# Reading a nanobody interface with Fusarium PIN4

The starting design is a 122-residue nanobody that sits with its CDR2 and CDR3 loops against PIN4, a peptidyl-prolyl cis-trans isomerase from Fusarium. All structures and binding effects here are computed rather than measured.

Target: MGKNDKKGADKGGKAKGGDKGKDAKDTKDSGSGGKAKGAQSINVRHILCEKHAKKEEALAKLNDGVKFDEVAREYSEDKARQGGSLGWKTKGSLDPKFEEVAFALETSTTNSPKFVEVKTGFGYHIIMVEGRK

Starting design: EVQLLESGGGEVQPGGSLRLSCAASGSSFSDYYMSWYRQAPGKQREWVSTISSSGSMEYAESVKGRFTISRDNAKNTLYLQMSSLRAEDTAVYYCARSTSPVVGIDDPDSYWGQGTLVTVKP

This is the structural model for those sequences.
Amino acid sequence: MGKNDKKGADKGGKAKGGDKGKDAKDTKDSGSGGKAKGAQSINVRHILCEKHAKKEEALAKLNDGVKFDEVAREYSEDKARQGGSLGWKTKGSLDPKFEEVAFALETSTTNSPKFVEVKTGFGYHIIMVEGRK
Amino acid sequence: EVQLLESGGGEVQPGGSLRLSCAASGSSFSDYYMSWYRQAPGKQREWVSTISSSGSMEYAESVKGRFTISRDNAKNTLYLQMSSLRAEDTAVYYCARSTSPVVGIDDPDSYWGQGTLVTVKP
């Protein structure tokens, strides 16, 4: 019986993901408009396209003002039905190229996204961050 | 429910080769990203390689050129061909299934096997 359609955050994430040596400052600051550094977790979305031309179409839609999650539903080859949402992710738990750029991003909303691109072995990603903690 | 069963581990001399297999039960194997991770004694679990549903592949730098990931969707089986093995490759190797190429250990939709031990004698 499949339990993998549950989207509840599990509390058993004690598996060591390579998260090294960050001090355990328990800063519970959810107001995040100005600080991009020091976060242990981000709430992240992406649009993944294997082909460059498809990624360029997605960018054009974003630049035309279409909401990020709506563009993701149409163009993303990963998590499309969730508007590209990967949910809350802890530093060390993501693809290294993706993670490096995502943790540096300022937070934004799907209506007014701040996004960056990165290429991995699976294609072209457009990434935004909705939250940090 | 999904079960992932690794096999093919064992002892090997440096420079040797092994092929690991991961048999998946459950539906829709071909729809998922499949990965290998490994955990050496006293170390954190680390990513080794991932293959997409379409066959695109990515490798950790430490194994690039020595390991080859592959999948057989008709048999619901993931493979890792390891060659030029070194002592530092000694670890328990885990098969994992996920819905995203960029998340692994913390993805609540991921499934993991029990692991198979590879020992490269010094």
């Amino acid at each position: 019986m499949g339990k993998n359609d549950k989207k509840g955050a599990d509390k058993g994430g004690k598996a060591k993901g390579g998260d090294k040596g960050k001090d355990a400052k328990d800063t519970k600051d959810s107001g995040s408009g100005g600080k991009a550094k020091g976060a242990q977790s981000i709430n992240v979305r992406h649009i993944l396209c294997e082909k460059h031309a498809k990624k360029e179409e997605a960018l054009a839609k974003l630049n035309d003002g279409v909401k990020f999650d709506e563009v993701a539903r149409e163009y993303s080859e990963d998590k499309a039905r969730q508007g590209g949402s990967l949910g809350w992710k802890t530093k060390g738990s993501l693809d290294p190229k993706f993670e490096e750029v995502a943790f540096a991003l300022e937070t934004s909303t799907t209506n007014s996204p701040k996004f960056v691109e990165v290429k991995t072995g699976f294609g072209y990603h457009i990434i935004m961050v909705e939250g940090r903690k | 429910e999904v079960q992932l069963l690794e096999s093919g581990g064992g002892e090997v001399q440096p420079g040797g080769s092994l092929r690991l297999s991961c048999a998946a039960s459950g539906s829709s194997f071909s729809d998922y990203y499949m990965s290998w991770y490994r955990q050496a004694p006293g170390k954190q679990r680390e990513w080794v390689s991932t293959i997409s549903s379409s066959g695109s592949m990515e490798y950790a730098e430490s194994v690039k050129g020595r390991f080859t990931i592959s999948r057989d969707n008709a048999k619901n089986t993931l493979y890792l061909q390891m060659s030029s093995l070194r002592a530092e490759d000694t670890a328990v190797y885990y098969c994992a299934r996920s819905t995203s190429p960029v998340v692994g250990i913390d993805d609540p939709d991921s499934y993991w096997g029990q692991g198979t031990l590879v020992t490269v004698k010094p």

Numbering runs sequentially along each chain, with no antibody scheme. Binder Tyr33 in CDR1 joins Thr50, Ser52, Ser56 and Glu58 in CDR2 around target Phe122. In CDR3, Pro101 and Val102 meet a largely hydrophobic patch, while polar neighbours reach target Asp78 and Lys79. Each variant is compared with the template, the best design so far, initially the starting design.

## S56R/T99D

Problem: Binder Ser56 rests against target Phe122, and binder Thr99 hydrogen-bonds to target Lys79. Is the nanobody a worse binder after S56R/T99D?

Solution: No, it is predicted to bind about the same, and the template stays. In a shifted pose, Arg56 forms a salt bridge with target Glu50 and hydrogen-bonds to the backbone of Gly121 and Phe122, while binder Asp99 pairs with target Lys79. The cost of stripping water from these charges may cancel the gain.

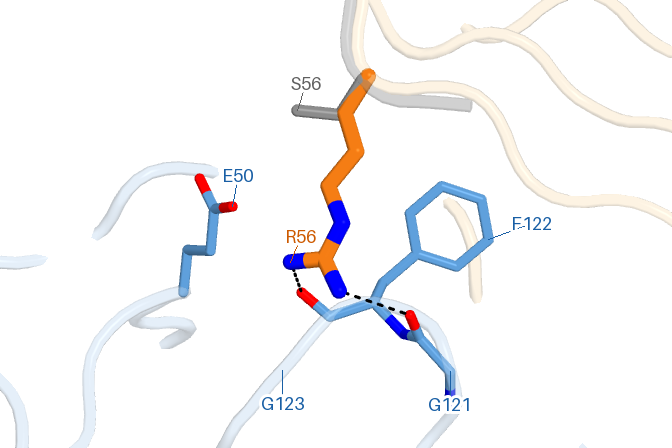
S56R near target Glu50, Gly121 and Phe122, with the old binder overlaid on the new pose (old side chain gray, new orange, target residues blue). Only one of the repeated predictions is pictured each time, with dashes for its possible hydrogen bonds; the text goes by what most predictions agree on, which may be fewer bonds.

## S52I/D107Y

Problem: Binder Ser52 touches target Phe122, and Asp107 in CDR3 grazes target Lys89. Would S52I/D107Y disrupt binding?

Solution: Yes, predicted binding is disrupted, and no reliable pose emerges. Branched isoleucine may crowd target Phe122, though either mutation could be responsible.

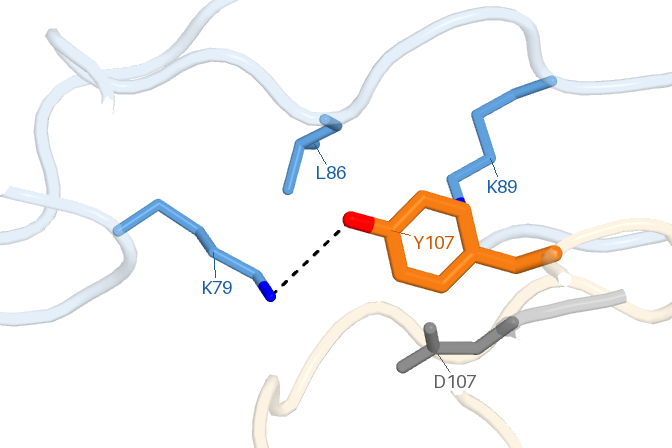
D107Y with target Lys79, Leu86 and Lys89.

## D106Q/D109W

Problem: In CDR3, Asp106 brushes target Lys89, Thr90 and Ser93, and binder Asp109 forms a salt bridge with target Lys79. What does D106Q/D109W do to the interaction?

Solution: It loosens the modelled interaction, leaving the placement uncertain. Removing two negative charges near target lysines plausibly costs electrostatic attraction.

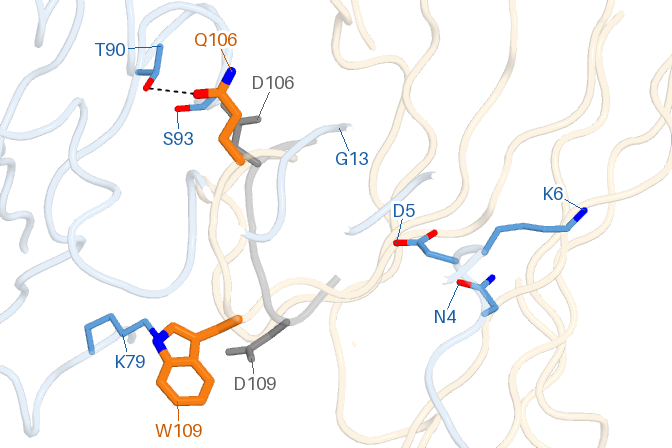
D106Q/D109W with target Lys79, Thr90 and Ser93.

## Y32N/P101D

Problem: Tyr32 in CDR1 has no lasting target contact, while Pro101 lies against target Leu48, Asp78 and Phe122. Is Y32N/P101D an improvement or a regression?

Solution: A predicted regression, with no dependable pose. Asp101 would put charge beside hydrophobic side chains and acidic target Asp78, which seems the likelier cause.

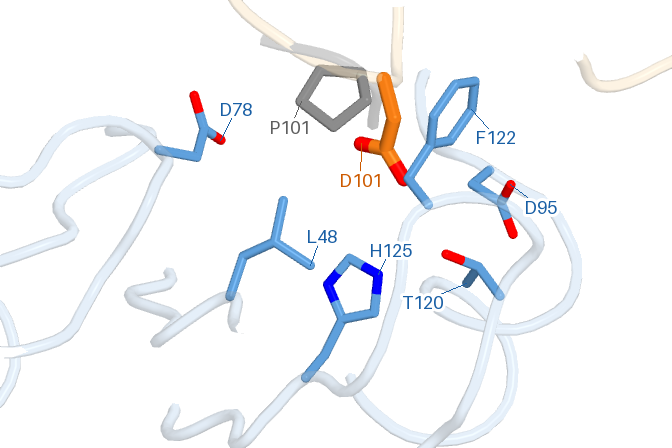
P101D overlaid on the earlier pose, with target Leu48, Asp78 and Phe122.

## R97A/D109L

Problem: Arg97, at the base of CDR3, makes no consistent target contact, whereas Asp109 pairs with target Lys79. How would you describe the impact of R97A/D109L?

Solution: Negative, by prediction, and the new contacts are unclear. Leucine cannot keep the salt bridge, and losing the arginine might also alter the loop's shape.

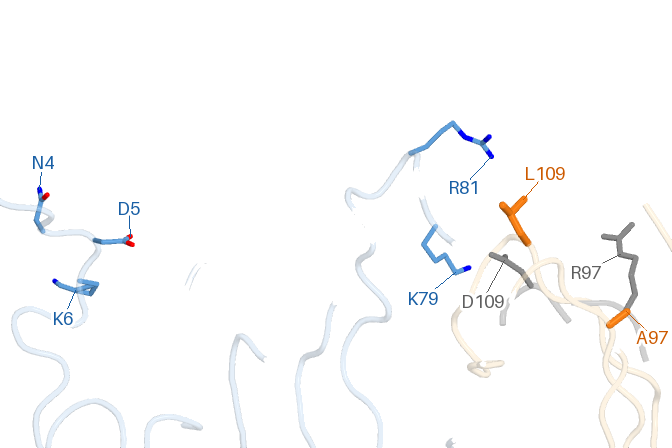
R97A/D109L with target Lys79 and Arg81.

## T99N/V102T

Problem: Binder Thr99 bonds to target Lys79. Binder Val102 nestles against target Leu86, Asp95 and Phe98, sharing a backbone hydrogen bond with Asp95. Does T99N/V102T make a worse binder?

Solution: Yes, it is expected to bind worse, and its position is unresolved. Threonine has nearly valine's shape, but its hydroxyl may be poorly satisfied among hydrophobic neighbours. Asn99 may contribute too.

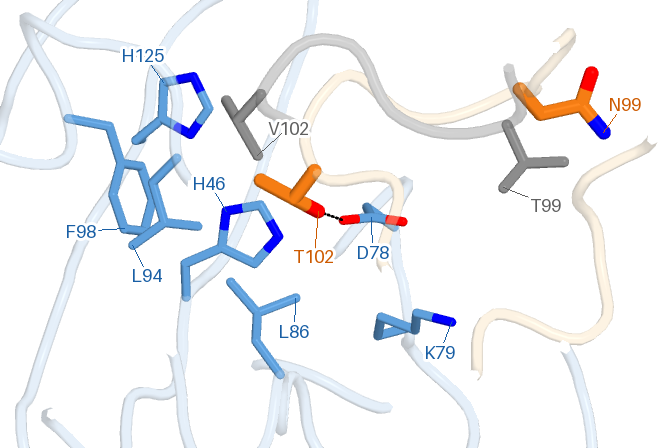
T99N/V102T with target Lys79, Leu86 and Phe98.

## T99Y/I105W

Problem: Binder Thr99 reaches target Lys79, while Ile105 in CDR3 has no regular partner. Would T99Y/I105W disrupt binding?

Solution: Yes, computed binding suffers. Two large aromatics may be hard for this loop to accommodate, but there is no trustworthy pose to check.

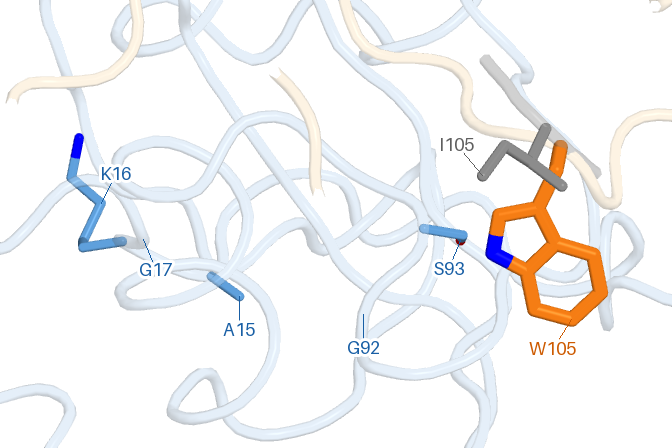
I105W with target Lys16, Gly92 and Ser93.

## R97T/D106Y

Problem: Binder Arg97 lacks a steady target partner, and Asp106 only skims target Lys89, Thr90 and Ser93. What does R97T/D106Y do to the interaction?

Solution: Nothing notable; the predicted interaction holds, and the starting design remains the template. The pose moves, and Tyr106 grazes target Asp23. Binder Ser52 and Glu58 leave target Phe122, and binder Thr99 loses its hydrogen bond. The contacts do not explain why these losses are tolerated.

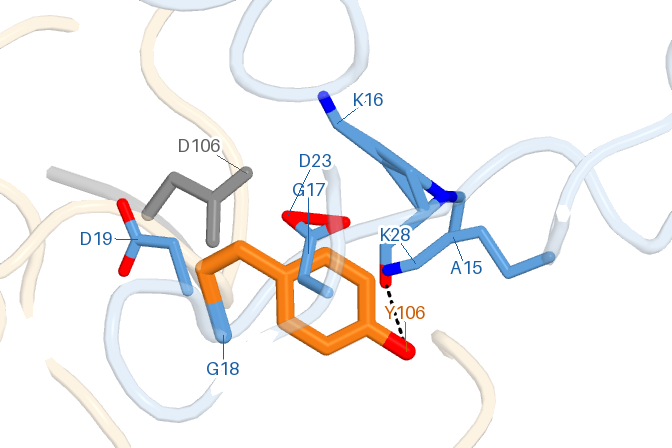
D106Y near target Asp23, with the old binder overlaid on the new pose.

## T99Y/D107W

Problem: Binder Thr99 bonds to target Lys79, and binder Asp107 lightly touches target Lys89. Is T99Y/D107W an improvement or a regression?

Solution: A regression in the prediction, without a settled pose. Both variants carrying T99Y fare worse, suggesting that tyrosine fits poorly beside target Lys79, though it is never tested alone.

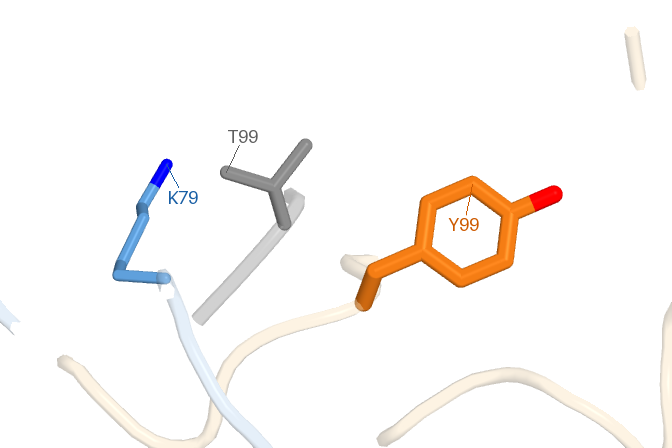
T99Y with target Lys79.

## T99L/V102L

Problem: Binder Thr99 offers target Lys79 a hydrogen bond, and binder Val102 sits against target Leu86 and Phe98. How would you describe the impact of T99L/V102L?

Solution: Most likely negative, according to the model, which cannot place the variant reliably. Leu102 stays hydrophobic, so shape may matter there, unless losing the polar side chain at 99 accounts for the result.

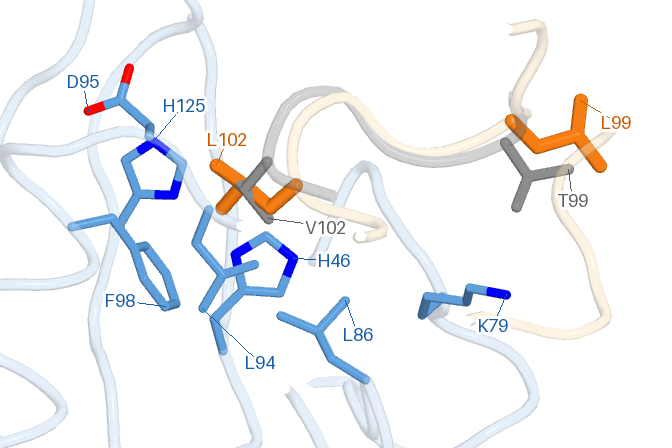
T99L/V102L with target Lys79, Leu86 and Phe98.

## S100E/V102T

Problem: Ser100 in CDR3 hydrogen-bonds to target Asp78, and binder Val102 occupies the hydrophobic patch. Is the nanobody a worse binder after S100E/V102T?

Solution: Yes, it is predicted to bind worse, with uncertain contacts. Glutamate would probably repel target Asp78, and threonine again brings polarity to a nonpolar site.

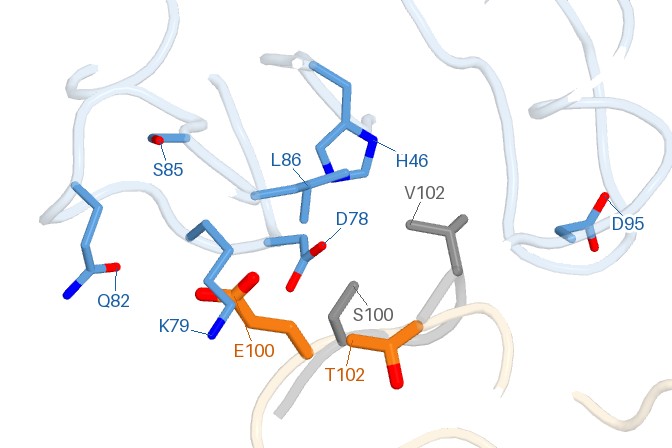
S100E/V102T overlaid on the earlier pose, with target Asp78, Leu86 and Asp95.

## T99V/P101G

Problem: Binder Thr99 bonds to target Lys79, and binder Pro101 contacts target Leu48, Asp78 and Phe122. Would T99V/P101G disrupt binding?

Solution: Yes, modelled binding is disrupted, and no clear pose results. Valine lacks threonine's hydroxyl, while glycine gives up proline's contact surface and rigidity. Either could matter.

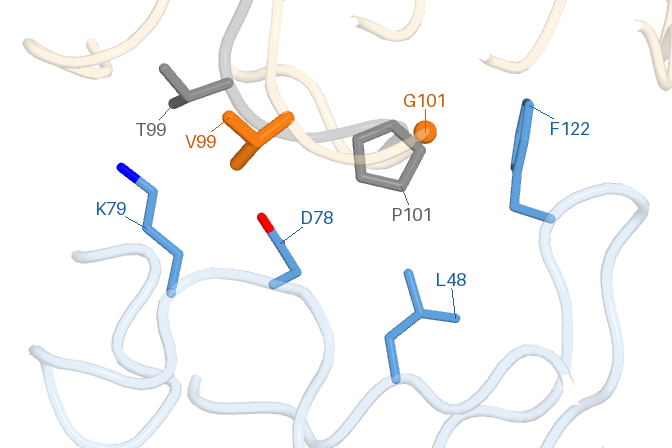
T99V/P101G with target Leu48, Asp78, Lys79 and Phe122.

## S56N/G104V

Problem: Binder Ser56 touches target Phe122, and Gly104 in CDR3 just reaches target Ser93. What does S56N/G104V do to the interaction?

Solution: It tightens the predicted interaction, and this variant becomes the template. Asn56 hydrogen-bonds to the backbone of target Gly121, while Val104 still only grazes target Ser93. The pose shifts: binder Trp47 meets target Pro96, and binder Glu58 and Asp107 form salt bridges with target Lys97 and Lys79, respectively. Binder Thr99, Pro101 and Val102 lose their respective contacts with target Lys79, Asp78 and Leu86. The benefit may come from this overall reseating.

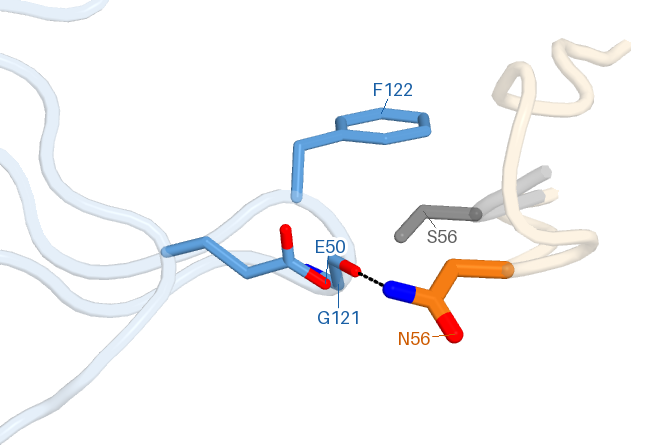
S56N with target Glu50, Gly121 and Phe122.

## V104F/I105Y

Problem: Binder Val104 brushes target Ser93, and binder Ile105 now skims target Lys89, Gly92 and Ser93. Is V104F/I105Y an improvement or a regression?

Solution: A predicted improvement, and both mutations join the template. Both new residues form backbone-to-backbone hydrogen bonds with target Ser93. Tyr105 also leans on that serine, and Phe104 covers target Leu94, Asp95 and Pro96. Elsewhere, binder Asn56 bonds to target Glu50, binder Thr99 and Pro101 regain their lost contacts, and binder Glu58 stops resting on target Gly121. The rings probably help hold the two backbones together.

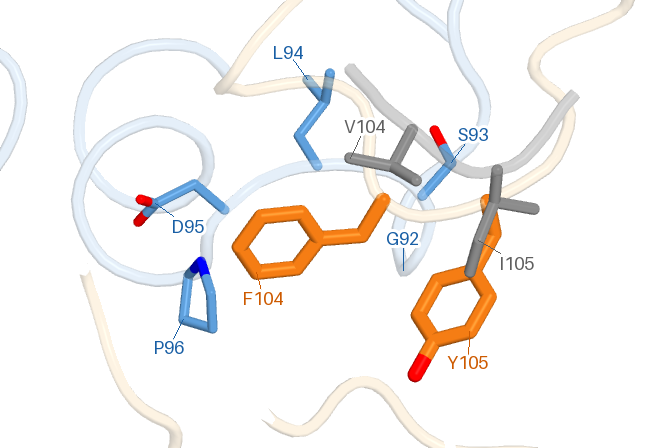
V104F/I105Y along target Gly92 through Pro96.

## T50M/M57T

Problem: In CDR2, Thr50 lies against target Phe122, and Met57 faintly contacts target Gly121 and Phe122. How would you describe the impact of T50M/M57T?

Solution: Positive, by prediction, and both mutations are carried forward. Each position keeps its partners, while binder Val102 gains contact with target His46. Flexible, nonpolar methionine may fit the Phe122 ring better, but the contacts do not clearly explain the gain.

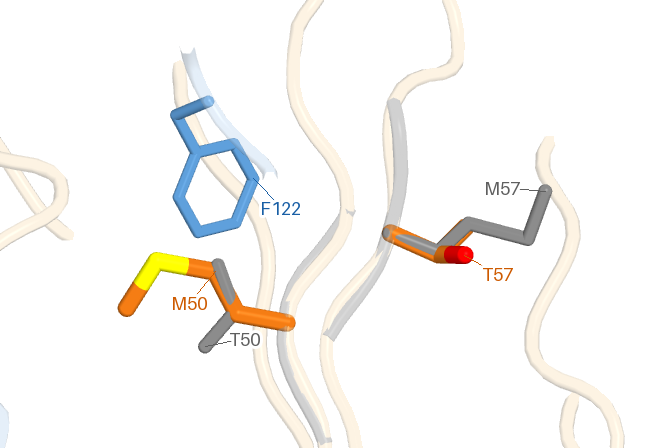
T50M/M57T beside target Phe122, with the old binder overlaid on the new pose.

## T99N/F104Y

Problem: Binder Thr99 bonds to target Lys79, and binder Phe104 lies along target Ser93 through Pro96. Does T99N/F104Y bind worse than the template?

Solution: Yes, it is predicted to bind far worse, with no reliable placement. Tyrosine's added hydroxyl may lack room or a partner, although Asn99 could share the blame.

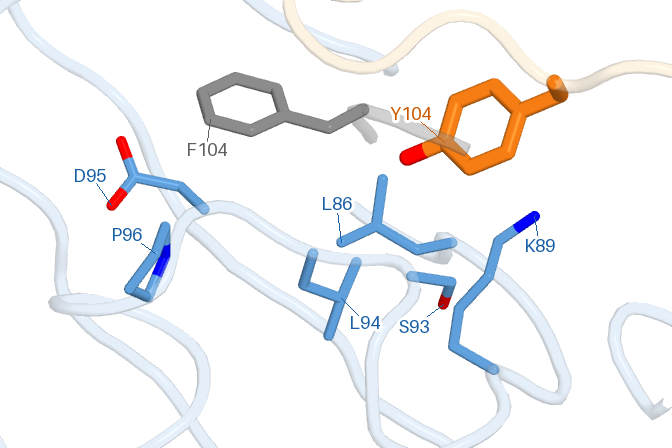
F104Y overlaid on the earlier pose, with target Leu86, Lys89 and Ser93 through Pro96.

## N56F/P101E

Problem: Binder Asn56 bonds to target Glu50 and touches Phe122, while binder Pro101 meets target Leu48, Asp78 and Phe122. Would N56F/P101E disrupt binding?

Solution: Yes, computed binding is severely disrupted, and the pose is undetermined. Phenylalanine cannot make asparagine's side-chain hydrogen bonds, and an acid at 101 again seems ill suited to target Asp78.

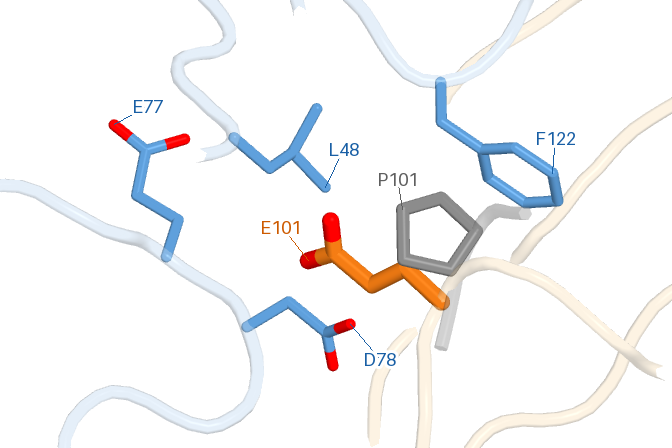
P101E with target Leu48, Glu77, Asp78 and Phe122.

## F104Y/D107N

Problem: Binder Phe104 lines target Ser93 through Pro96, while binder Asp107 now has no persistent target contact. What does F104Y/D107N do to the interaction?

Solution: It greatly loosens the predicted interaction, leaving no dependable pose. Both F104Y variants fall sharply, which points toward the hydroxyl, though neither isolates it.

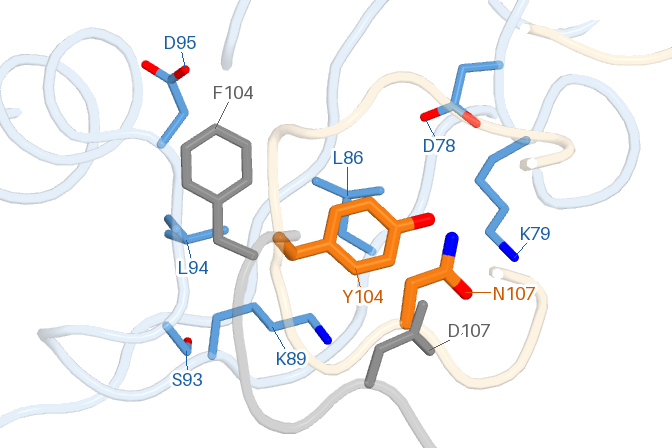
F104Y/D107N with target Lys79, Leu86, Ser93 and Leu94.

## The final design and what the target wants

The best design carries T50M/S56N/M57T/G104F/I105Y. It is predicted to bind far better than the start, with a confidently modelled interface.

Final design: EVQLLESGGGEVQPGGSLRLSCAASGSSFSDYYMSWYRQAPGKQREWVSMISSSGNTEYAESVKGRFTISRDNAKNTLYLQMSSLRAEDTAVYYCARSTSPVVFYDDPDSYWGQGTLVTVKP

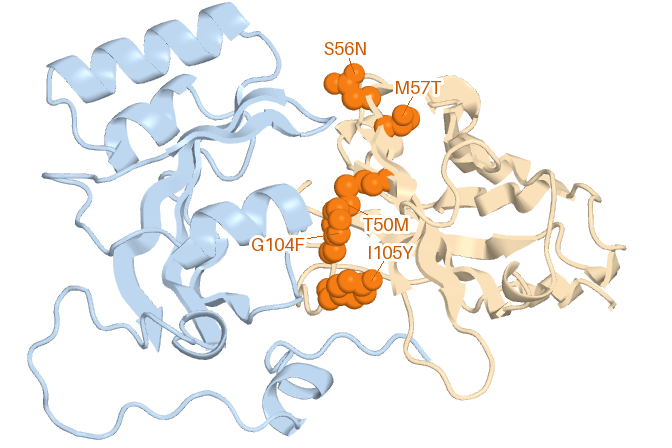
The final complex, with the target pale blue, the binder pale orange and side chains that differ from the start as orange spheres.

The predictions favor surrounding target Phe122 with binder Tyr33, Met50, Ser52, Asn56 and Glu58, with a polar side chain at 56 to reach target Glu50. In CDR3, they favor compact, nonpolar Pro101 and Val102 against the hydrophobic patch, beside small hydroxyl-bearing residues at 99 and 100 for target Lys79 and Asp78. Aspartate at 99 is tolerated alongside S56R. The aromatic pair Phe104 and Tyr105 extends the interface, bonding through its backbone to target Ser93.

Because the mutations come in pairs, the cautions are inferences. The predictions disfavor acids at binder positions 100 and 101, glycine at 101, a polar or larger residue at 102, tyrosine at 104, bulky or nonpolar residues at 99, and loss of Asp109 from the starting design.